# Working a nanobody across the helices of a DUF721 protein

The surface this nanobody covers is mostly helical, with exposed aromatic and aliphatic side chains lying among charged ones. It belongs to a DUF721 domain-containing protein from a candidate division Zixibacteria bacterium. The structures and binding effects described here are all computed, and none has been measured.

Target sequence: MAREPEKIGGLIAGYLDKLGFSSRLGKQEAVLHWSEIVGPRIAQETQAVRIDGDTLVVKVTQAAWRQQLSFLKGELLAKLDSKLEKGCIKDIRFI

Starting nanobody: DVQLQASGGGSVQAGGSLRLSCVASQNPSTFLSVGWYRQVPGSQRERVALILEDFINYAGSVEGRFTISRDNAKNSIYLQMNNLKPEDSAVYYCRANLDGQYWGQGTQVTVSS

Here is the predicted structure of the unmutated complex.
């Protein structure tokens, strides 16, 4: 019976947290769960692509949306902090 | 173009309450986010409360005392401020994001001890 990736990810995150790796896995949760975290309006125009250090890199489909999301960066970081370990993502770069 | 008009500020003694109102030129449900910010002279504006779609968040210093809400039928965004403290004294601004960011005029809140 195949395990669901997100349940496996949660179990591994808990185990790795005990070993001191939780900060890295918290960052990867932002990439894996970006759409669920930001909701459908934002997810429709964006794709989380990678982590550079403490920065989440997000591809944006249109220039107008990139500028709009830059104005929302503080709100998006607050939402990431609510869903992930606080402070594990310190910035978002929109490309 | 979005226009926002904030009101409801005033003077109150510590422990008191105020309700700020912000009337928008269009239905607030059309915005990606709405929020309340405050600023004391010489400091940057700080976010006090936000609504981003269904996500509501507060600054730690006001959590449990302030409540942001909206009434889409009245084109209004509210900040209910309870148990006010002198450190809550500031100019309060409402903000909306749609195709850019838009700010209301400030409304002064003064809390005396």
């Amino acid at each position: 019976m195949a395990r669901e990736p997100e349940k496996i990810g949660g179990l591994i995150a808990g185990y790795l947290d005990k070993l001191g790796f939780s900060s890295r896995l918290g960052k990867q949760e932002a990439v894996l769960h970006w759409s669920e975290i930001v909701g459908p309006r934002i997810a429709q125009e964006t794709q989380a692509v990678r982590i550079d250090g403490d920065t989440l890199v997000v591809k944006v489909t249109q220039a107008a949306w990139r500028q709009q999301l830059s104005f929302l960066k503080g709100e998006l970081l607050a939402k990431l902090d609510s869903k992930l370990e606080k402070g594990c993502i310190k910035d978002i770069r929109f490309i | 173009d979005v226009q926002l008009q904030a009101s409801g500020g005033g003077s109150v003694q510590a422990g008191g309450s105020l309700r700020l109102s912000c009337v928008a030129s269009q239905n607030p449900s059309t915005f990606l986010s709405v929020g309340w910010y405050r600023q004391v002279p010489g400091s940057q504006r700080e976010r006090v409360a936000l609504i981003l779609e269904d996500f509501i968040n507060y600054a730690g210093s006001v959590e449990g005392r302030f409540t942001i809400s909206r009434d889409n039928a009245k084109n209004s965004i509210y900040l209910q401020m309870n148990n006010l403290k002198p450190e809550d004294s500031a100019v309060y601004y409402c903000r909306a994001n749609l195709d850019g960011q838009y700010w209301g005029q400030g409304t002064q809140v003064t809390v005396s001890s």

Numbering runs sequentially along each chain and follows no antibody scheme. In the starting model, the binder's CDR1 lies against target Arg41, Trp65, Gln68 and Leu72, and hydrogen bonds to Glu75. CDR2 touches target Arg41 and the stretch from Glu75 to Ser82, while CDR3 meets Gln68, Phe71, Leu72 and Glu75. Each round mutates the best design so far, the template, and is compared with it.

## Round 1: E53R

With E53R, the binder may well bind the target far less avidly. Glu53, in CDR2, rests against target Arg41, and the arginine mutant cannot be placed with confidence. Reversing the charge would bring two positive side chains together, so repulsion is a reasonable guess. The starting design remains the template.

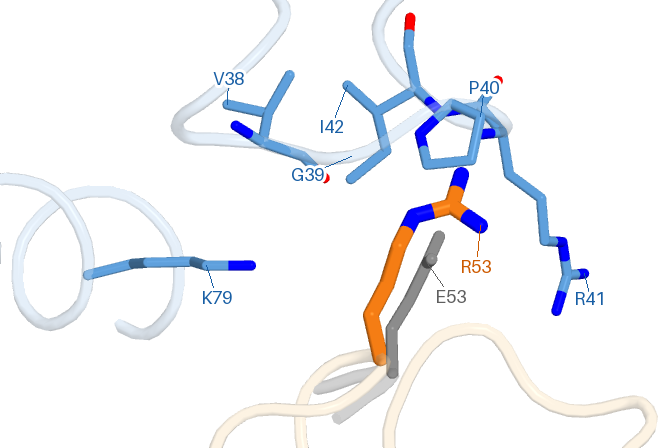
E53R laid onto the template's pose near target Arg41, Ile42 and Lys79, with the old side chain gray, the new one orange and target residues blue. Only one of the repeated predictions is pictured each time, with dashes for its possible hydrogen bonds; the discussion ignores those that don't recur across predictions.

## Round 2: L32S

The L32S mutant is classed by prediction as affinity-reducing. Leu32 of CDR1 nestles among target Arg41, Trp65, Gln68 and Leu72. The mutant has no reliable pose, but a small, polar serine would presumably leave the tryptophan and leucine poorly covered. Leu32 stays.

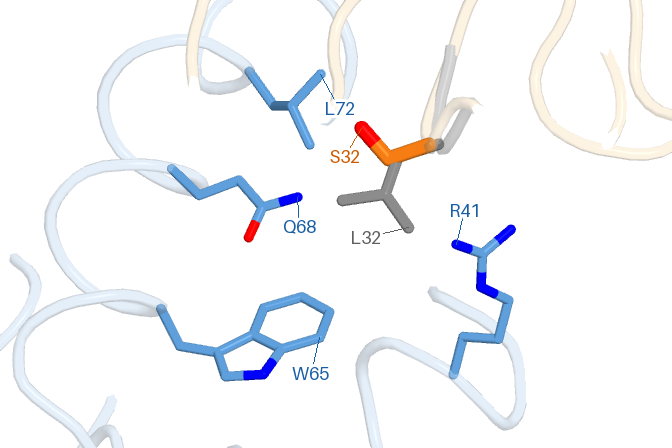
L32S laid onto the template's pose, with target Arg41, Trp65, Gln68 and Leu72.

## Round 3: L52H

Our model estimates that L52H diminishes binding. Leu52, in CDR2, leans on target Glu75 and Leu76. With histidine there, the docking becomes uncertain. Perhaps a flat, polar ring is a poor substitute for an aliphatic branch next to Leu76, and the mutation is dropped.

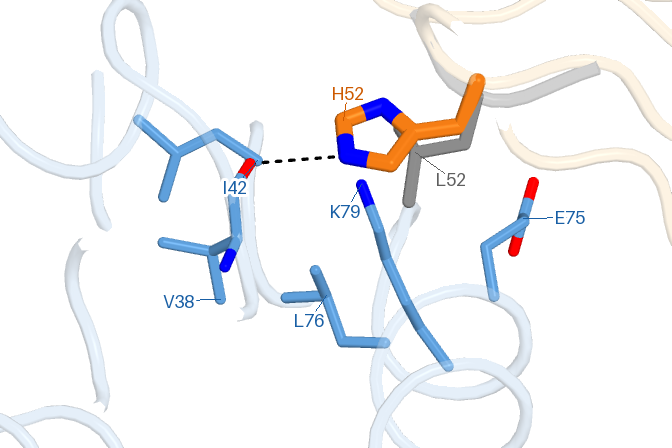
L52H beside target Val38, Ile42, Glu75, Leu76 and Lys79.

## Round 4: L52Q

With L52Q in place, predicted binding falls. Again no dependable pose replaces the leucine's contacts with target Glu75 and Leu76. Glutamine is flexible where histidine is rigid, so their shared polarity looks like the likelier problem. The template keeps Leu52.

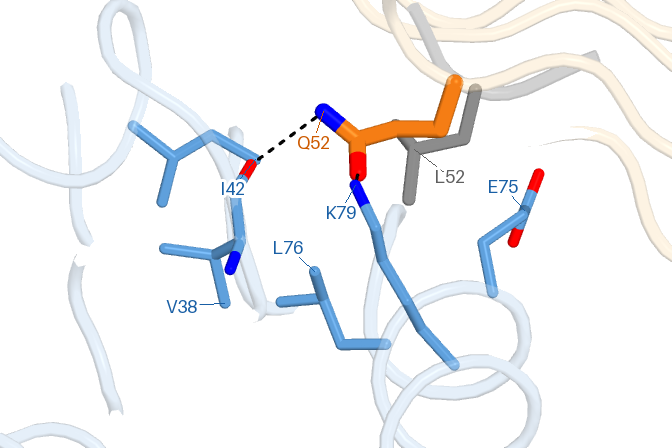
L52Q among target Val38, Ile42, Glu75, Leu76 and Lys79.

## Round 5: E53Q+F55T+D99E

Per the model, E53Q+F55T+D99E probably impairs recognition of the target. In the template, CDR2's Glu53 meets target Arg41 and Phe55 covers Ala78, Lys79 and Ser82, while CDR3's Asp99 only grazes Gln68. The mutant loses a charge and an aromatic ring and lengthens an acid. Its pose is too uncertain to interpret and no single mutation can be blamed, so all are set aside.

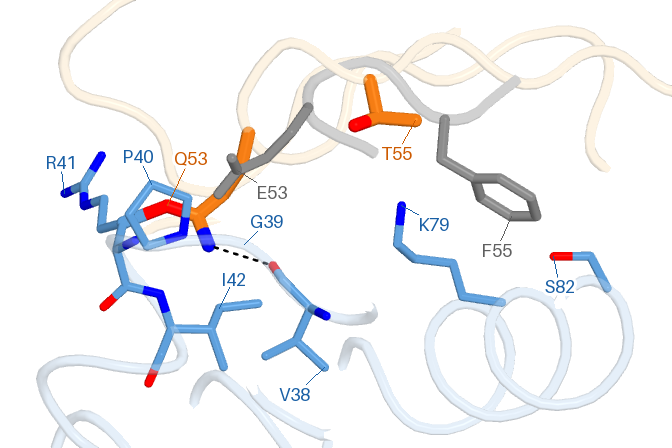
E53Q and F55T, with target Val38 through Ile42, Lys79 and Ser82.

## Round 6: R95Q

With R95Q, the binder may well bind the target much as before. Arg95, in CDR3, forms a salt bridge with target Glu75 and a hydrogen bond to the backbone of Phe71. Glutamine makes neither, and just brushes target Gln68.

The pose shifts, however. Binder Arg47 and Leu50 settle against target Phe71, and Leu50 trades Glu75 for Leu72, while binder Leu32 leaves Gln68 and Leu72. The new packing may offset the losses, but with no net gain the template is unchanged.

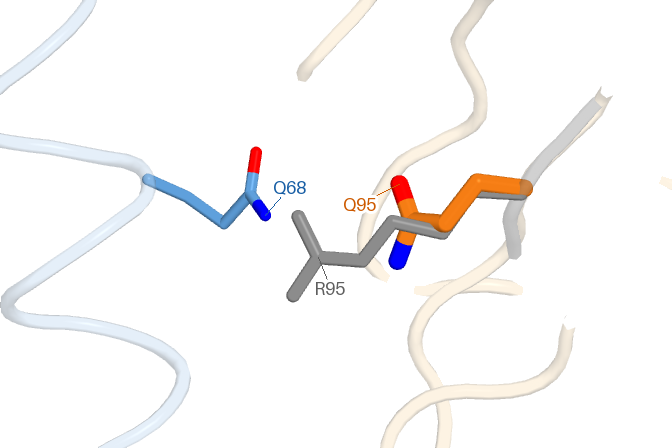
R95Q near target Gln68, with the old binder laid onto the new pose.

## Round 7: D99S

The computed classification for D99S is affinity-neutral. Aspartate and serine alike make only glancing contact with target Gln68, which suggests that the charge at this CDR3 position contributes little. Asp99 is retained.

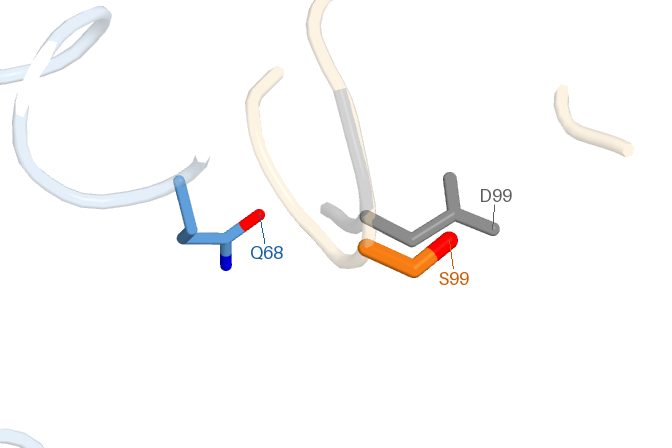
D99S next to target Gln68.

## Round 8: R95Y

Our model estimates that R95Y weakens binding. Tyrosine cannot reproduce the arginine's salt bridge to target Glu75, and no trustworthy pose emerges. Glutamine also gives up that bridge and is tolerated, so charge cannot be the whole story. The stiff, bulky ring may simply be harder to accommodate. Arg95 stays.

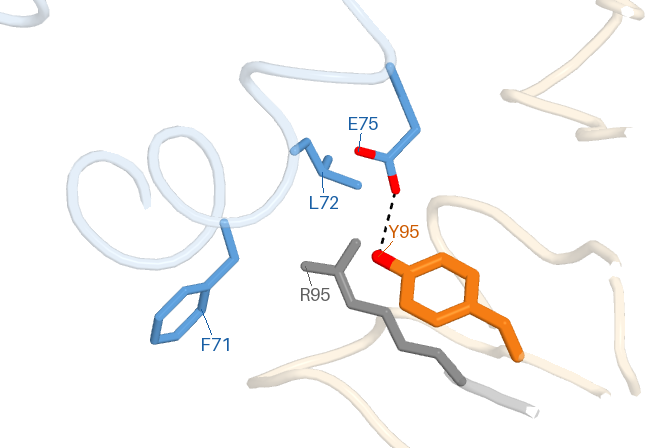
R95Y with target Phe71, Leu72 and Glu75.

## Round 9: F55W

With F55W in place, predicted binding rises. The tryptophan lies against the same target residues as the phenylalanine, Ala78, Lys79 and Ser82, and elsewhere binder Leu32 slips away from target Gln68. The contacts alone do not explain the gain, though the larger indole may cover more of the alanine and the lysine's hydrocarbon stem. This mutant becomes the template.

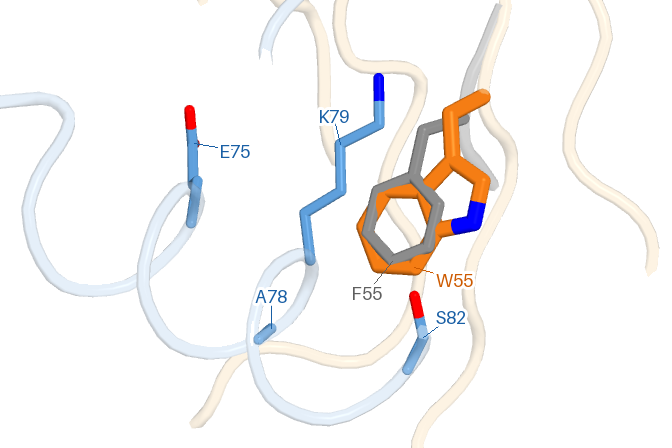
F55W alongside target Glu75, Ala78, Lys79 and Ser82.

## Round 10: N97H

Per the model, N97H probably hampers recognition of the target. In the current template, Asn97 of CDR3 touches target Leu72 and hydrogen bonds to Glu75. Histidine leaves both, hydrogen bonding to target Gln68 instead and resting against Gln68 and Phe71. Those new contacts apparently do not repay the ones given up, and the mutation is not kept.

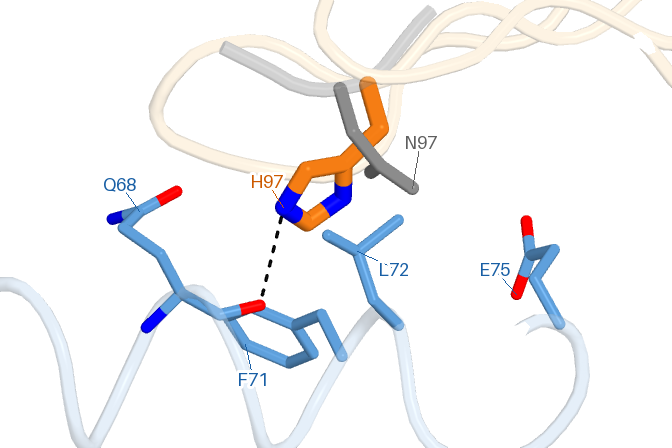
N97H amid target Gln68, Phe71, Leu72 and Glu75.

## Round 11: N97V

With N97V, the binder may well bind the target more avidly. Valine also forfeits the hydrogen bond to target Glu75, but it keeps Leu72 and adds Phe71. Framework Arg47 of the binder meanwhile gains a hydrogen bond to the backbone of target Gly74.

Since both substitutions at 97 lose the Glu75 bond, I read the difference as one of packing: a compact, nonpolar branch seems to suit the Phe71 and Leu72 patch better than a polar ring does. Val97 joins Trp55 in the template.

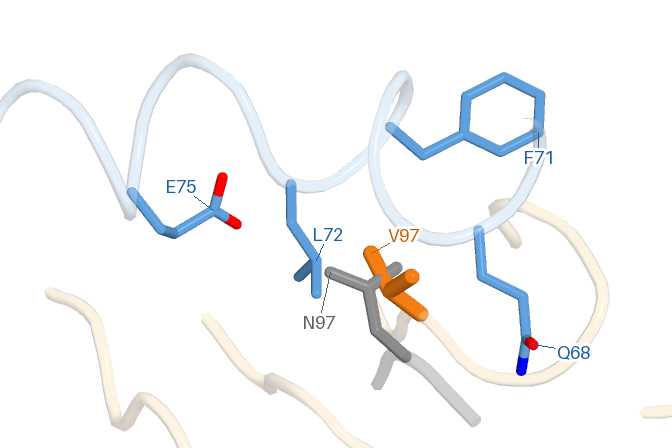
N97V amid target Gln68, Phe71, Leu72 and Glu75.

## Round 12: D99G

The D99G mutant is computed to be affinity-enhancing. Where Asp99 only skims target Gln68, glycine bonds to it through the backbone, replacing a backbone hydrogen bond from binder Leu98. In CDR2, Glu53 gains a hydrogen bond to the backbone of target Ile42.

Serine also removes the charge, with no predicted benefit, so the gain more likely reflects the backbone conformations open to glycine. Gly99 is carried forward.

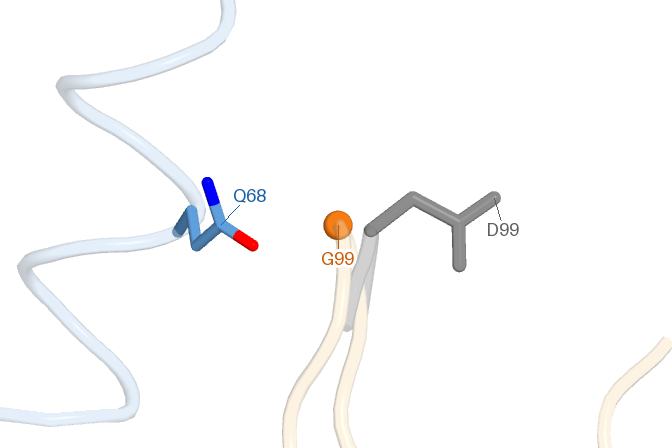
D99G next to target Gln68.

## Round 13: L32P+R95Q+G100T

Our model estimates that L32P+R95Q+G100T sharply diminishes binding. The nanobody adopts a different pose. Pro32 keeps target Arg41 and Trp65 but lacks the leucine's contacts with Gln68 and Leu72. Gln95 hydrogen bonds to target Gln68 in place of Arg95's links to Phe71 and Glu75, and CDR3 position 100 goes from grazing Phe71 to grazing Ala64.

R95Q alone is neutral on an earlier template, so suspicion falls on the other mutations or on the combination. None is retained.

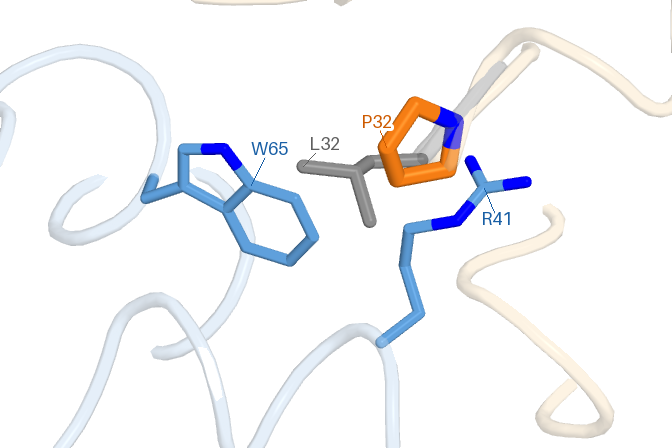
L32P near target Arg41 and Trp65, with the old binder laid onto the new pose.

## Round 14: E53Q

With E53Q in place, predicted binding stays about level. Glu53 here lies against target Arg41 and hydrogen bonds to the backbone of Arg41 and Ile42. Glutamine bonds to the backbone of Val38 instead, and binder Arg47 picks up target Glu75.

A negative charge at 53 thus seems dispensable, even though a positive one is predicted to be costly. This also points toward F55T or D99E in round 5, although the template has changed since. Glu53 remains.

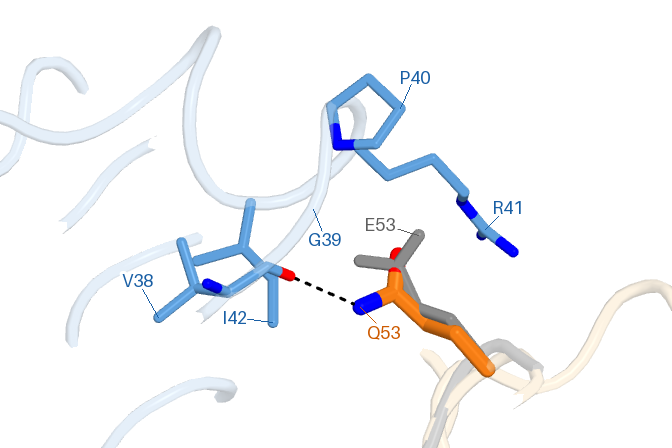
E53Q beside target Val38, Gly39, Pro40, Arg41 and Ile42.

## Round 15: E53W+V97I+G100R

Per the model, E53W+V97I+G100R probably impairs recognition severely. Trp53 gives up the glutamate's backbone hydrogen bonds and spreads over target Arg41, Ile42, Glu45 and Trp65. Ile97 adds target Gln68 to the valine's partners, and Arg100, like the glycine, hardly reaches Phe71.

The pose shifts, bringing binder Tyr37 and Arg47 to target Glu75 and Leu52 to Ile42. CDR1 pays for it, as Thr30 loses its backbone bond to target Arg41 and Leu32 loses Arg41 and Leu72. The combined bulk may lever the binder out of position, but no mutation can be singled out. The template stands.

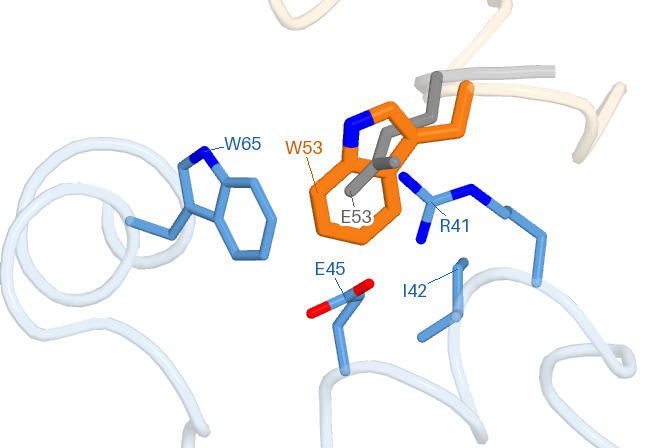
E53W with target Arg41, Ile42, Glu45 and Trp65, the old binder laid onto the new pose.

## Round 16: E53P+N57D+G100N

With E53P+N57D+G100N, the binder may well bind the target more avidly. Pro53 stays against target Arg41 without the glutamate's hydrogen bonds, and neighboring binder Asp54 now lies along Gly39 and Pro40 and bonds to the Arg41 backbone. Position 57, also in CDR2, moves from a faint contact with target Ala78 to packing against Glu75, an unexpected partner for an acid. Asn100 only brushes Gln67 and Phe71.

Binder Thr30 and Leu32 let go of target Arg41, and Arg47 loses its bond to Gly74. Proline may shape CDR2 so that Asp54 can engage, but the credit cannot be divided. All three mutations enter the template.

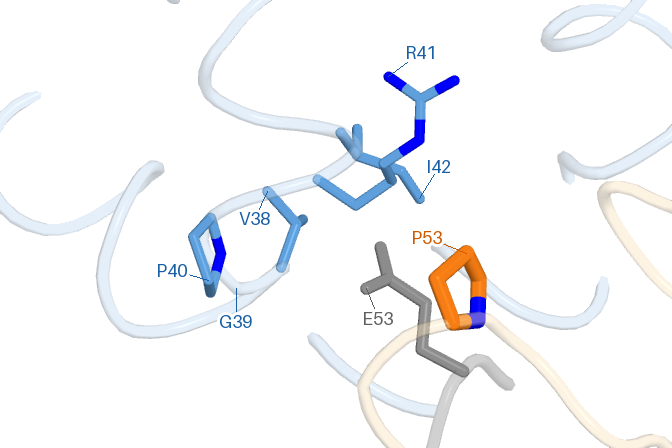
E53P beside target Val38, Gly39, Pro40, Arg41 and Ile42.

## Round 17: S33K

The computed classification for S33K is strongly affinity-reducing. Ser33 of CDR1 hydrogen bonds to target Glu75. On paper lysine does more, forming a salt bridge with Glu75, touching Leu72 and bonding to the backbone of Phe71.

Binder Arg95, however, loses its own bond to that backbone. Arg47 leaves target Gly74 and Asp57 leaves Glu75, though Pro53 gains Ile42. I suspect the long lysine crowds a site that Arg95 already serves. Ser33 stays.

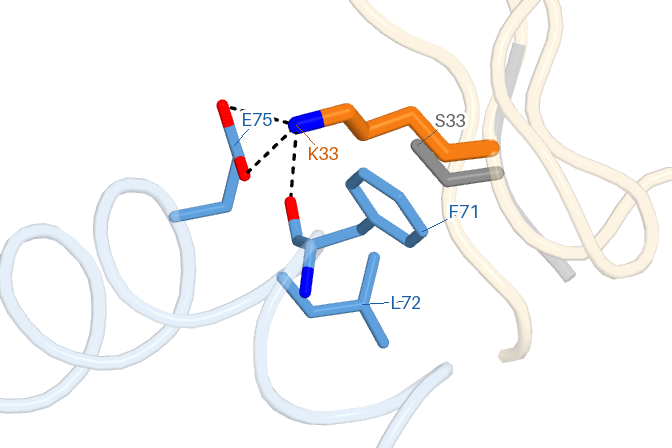
S33K with target Phe71, Leu72 and Glu75.

## The final design

The best design overall comes from round 16 and carries E53P+F55W+N57D+N97V+D99G+G100N. It is predicted to bind far better than the starting nanobody, and its interface is modelled with confidence.

Final sequence: DVQLQASGGGSVQAGGSLRLSCVASQNPSTFLSVGWYRQVPGSQRERVALILPDWIDYAGSVEGRFTISRDNAKNSIYLQMNNLKPEDSAVYYCRAVLGNQYWGQGTQVTVSS

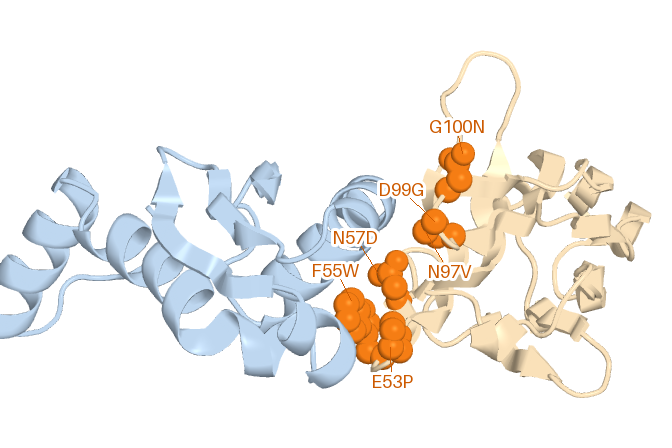
The whole final complex, with the target pale blue, the binder pale orange and side chains that differ from the start as orange spheres.

## What this target wants

The predictions favor nonpolar cover for the target's exposed hydrophobic residues. Binder Leu32 lies over Trp65, Gln68 and Leu72, and a compact Val97 over Gln68, Phe71 and Leu72. Position 55 favors a large aromatic, with Trp55 ending up against target Val38, Ile42, Leu76 and Lys79.

Target Glu75 is the polar hub. It takes a hydrogen bond from a small binder side chain, Ser33, and a salt bridge from Arg95, with Arg47, Leu50, Leu52 and Asp57 gathered around it. Glutamine can stand in at 95 on the starting design, but in a shifted pose and without predicted gain.

Backbone contacts secure the edges. The predictions favor glycine at binder position 99, bonding to target Gln67 and Gln68, and Asp54 against the Arg41 backbone, a contact that arrives with Pro53, Asp57 and Asn100 as a set.

They disfavor arginine at binder position 53, serine at 32, polar replacements for Leu52, tyrosine at 95, histidine at 97 and lysine at 33. An added salt bridge or a broader contact is no guarantee of better predicted binding here, particularly when it displaces the neighbors.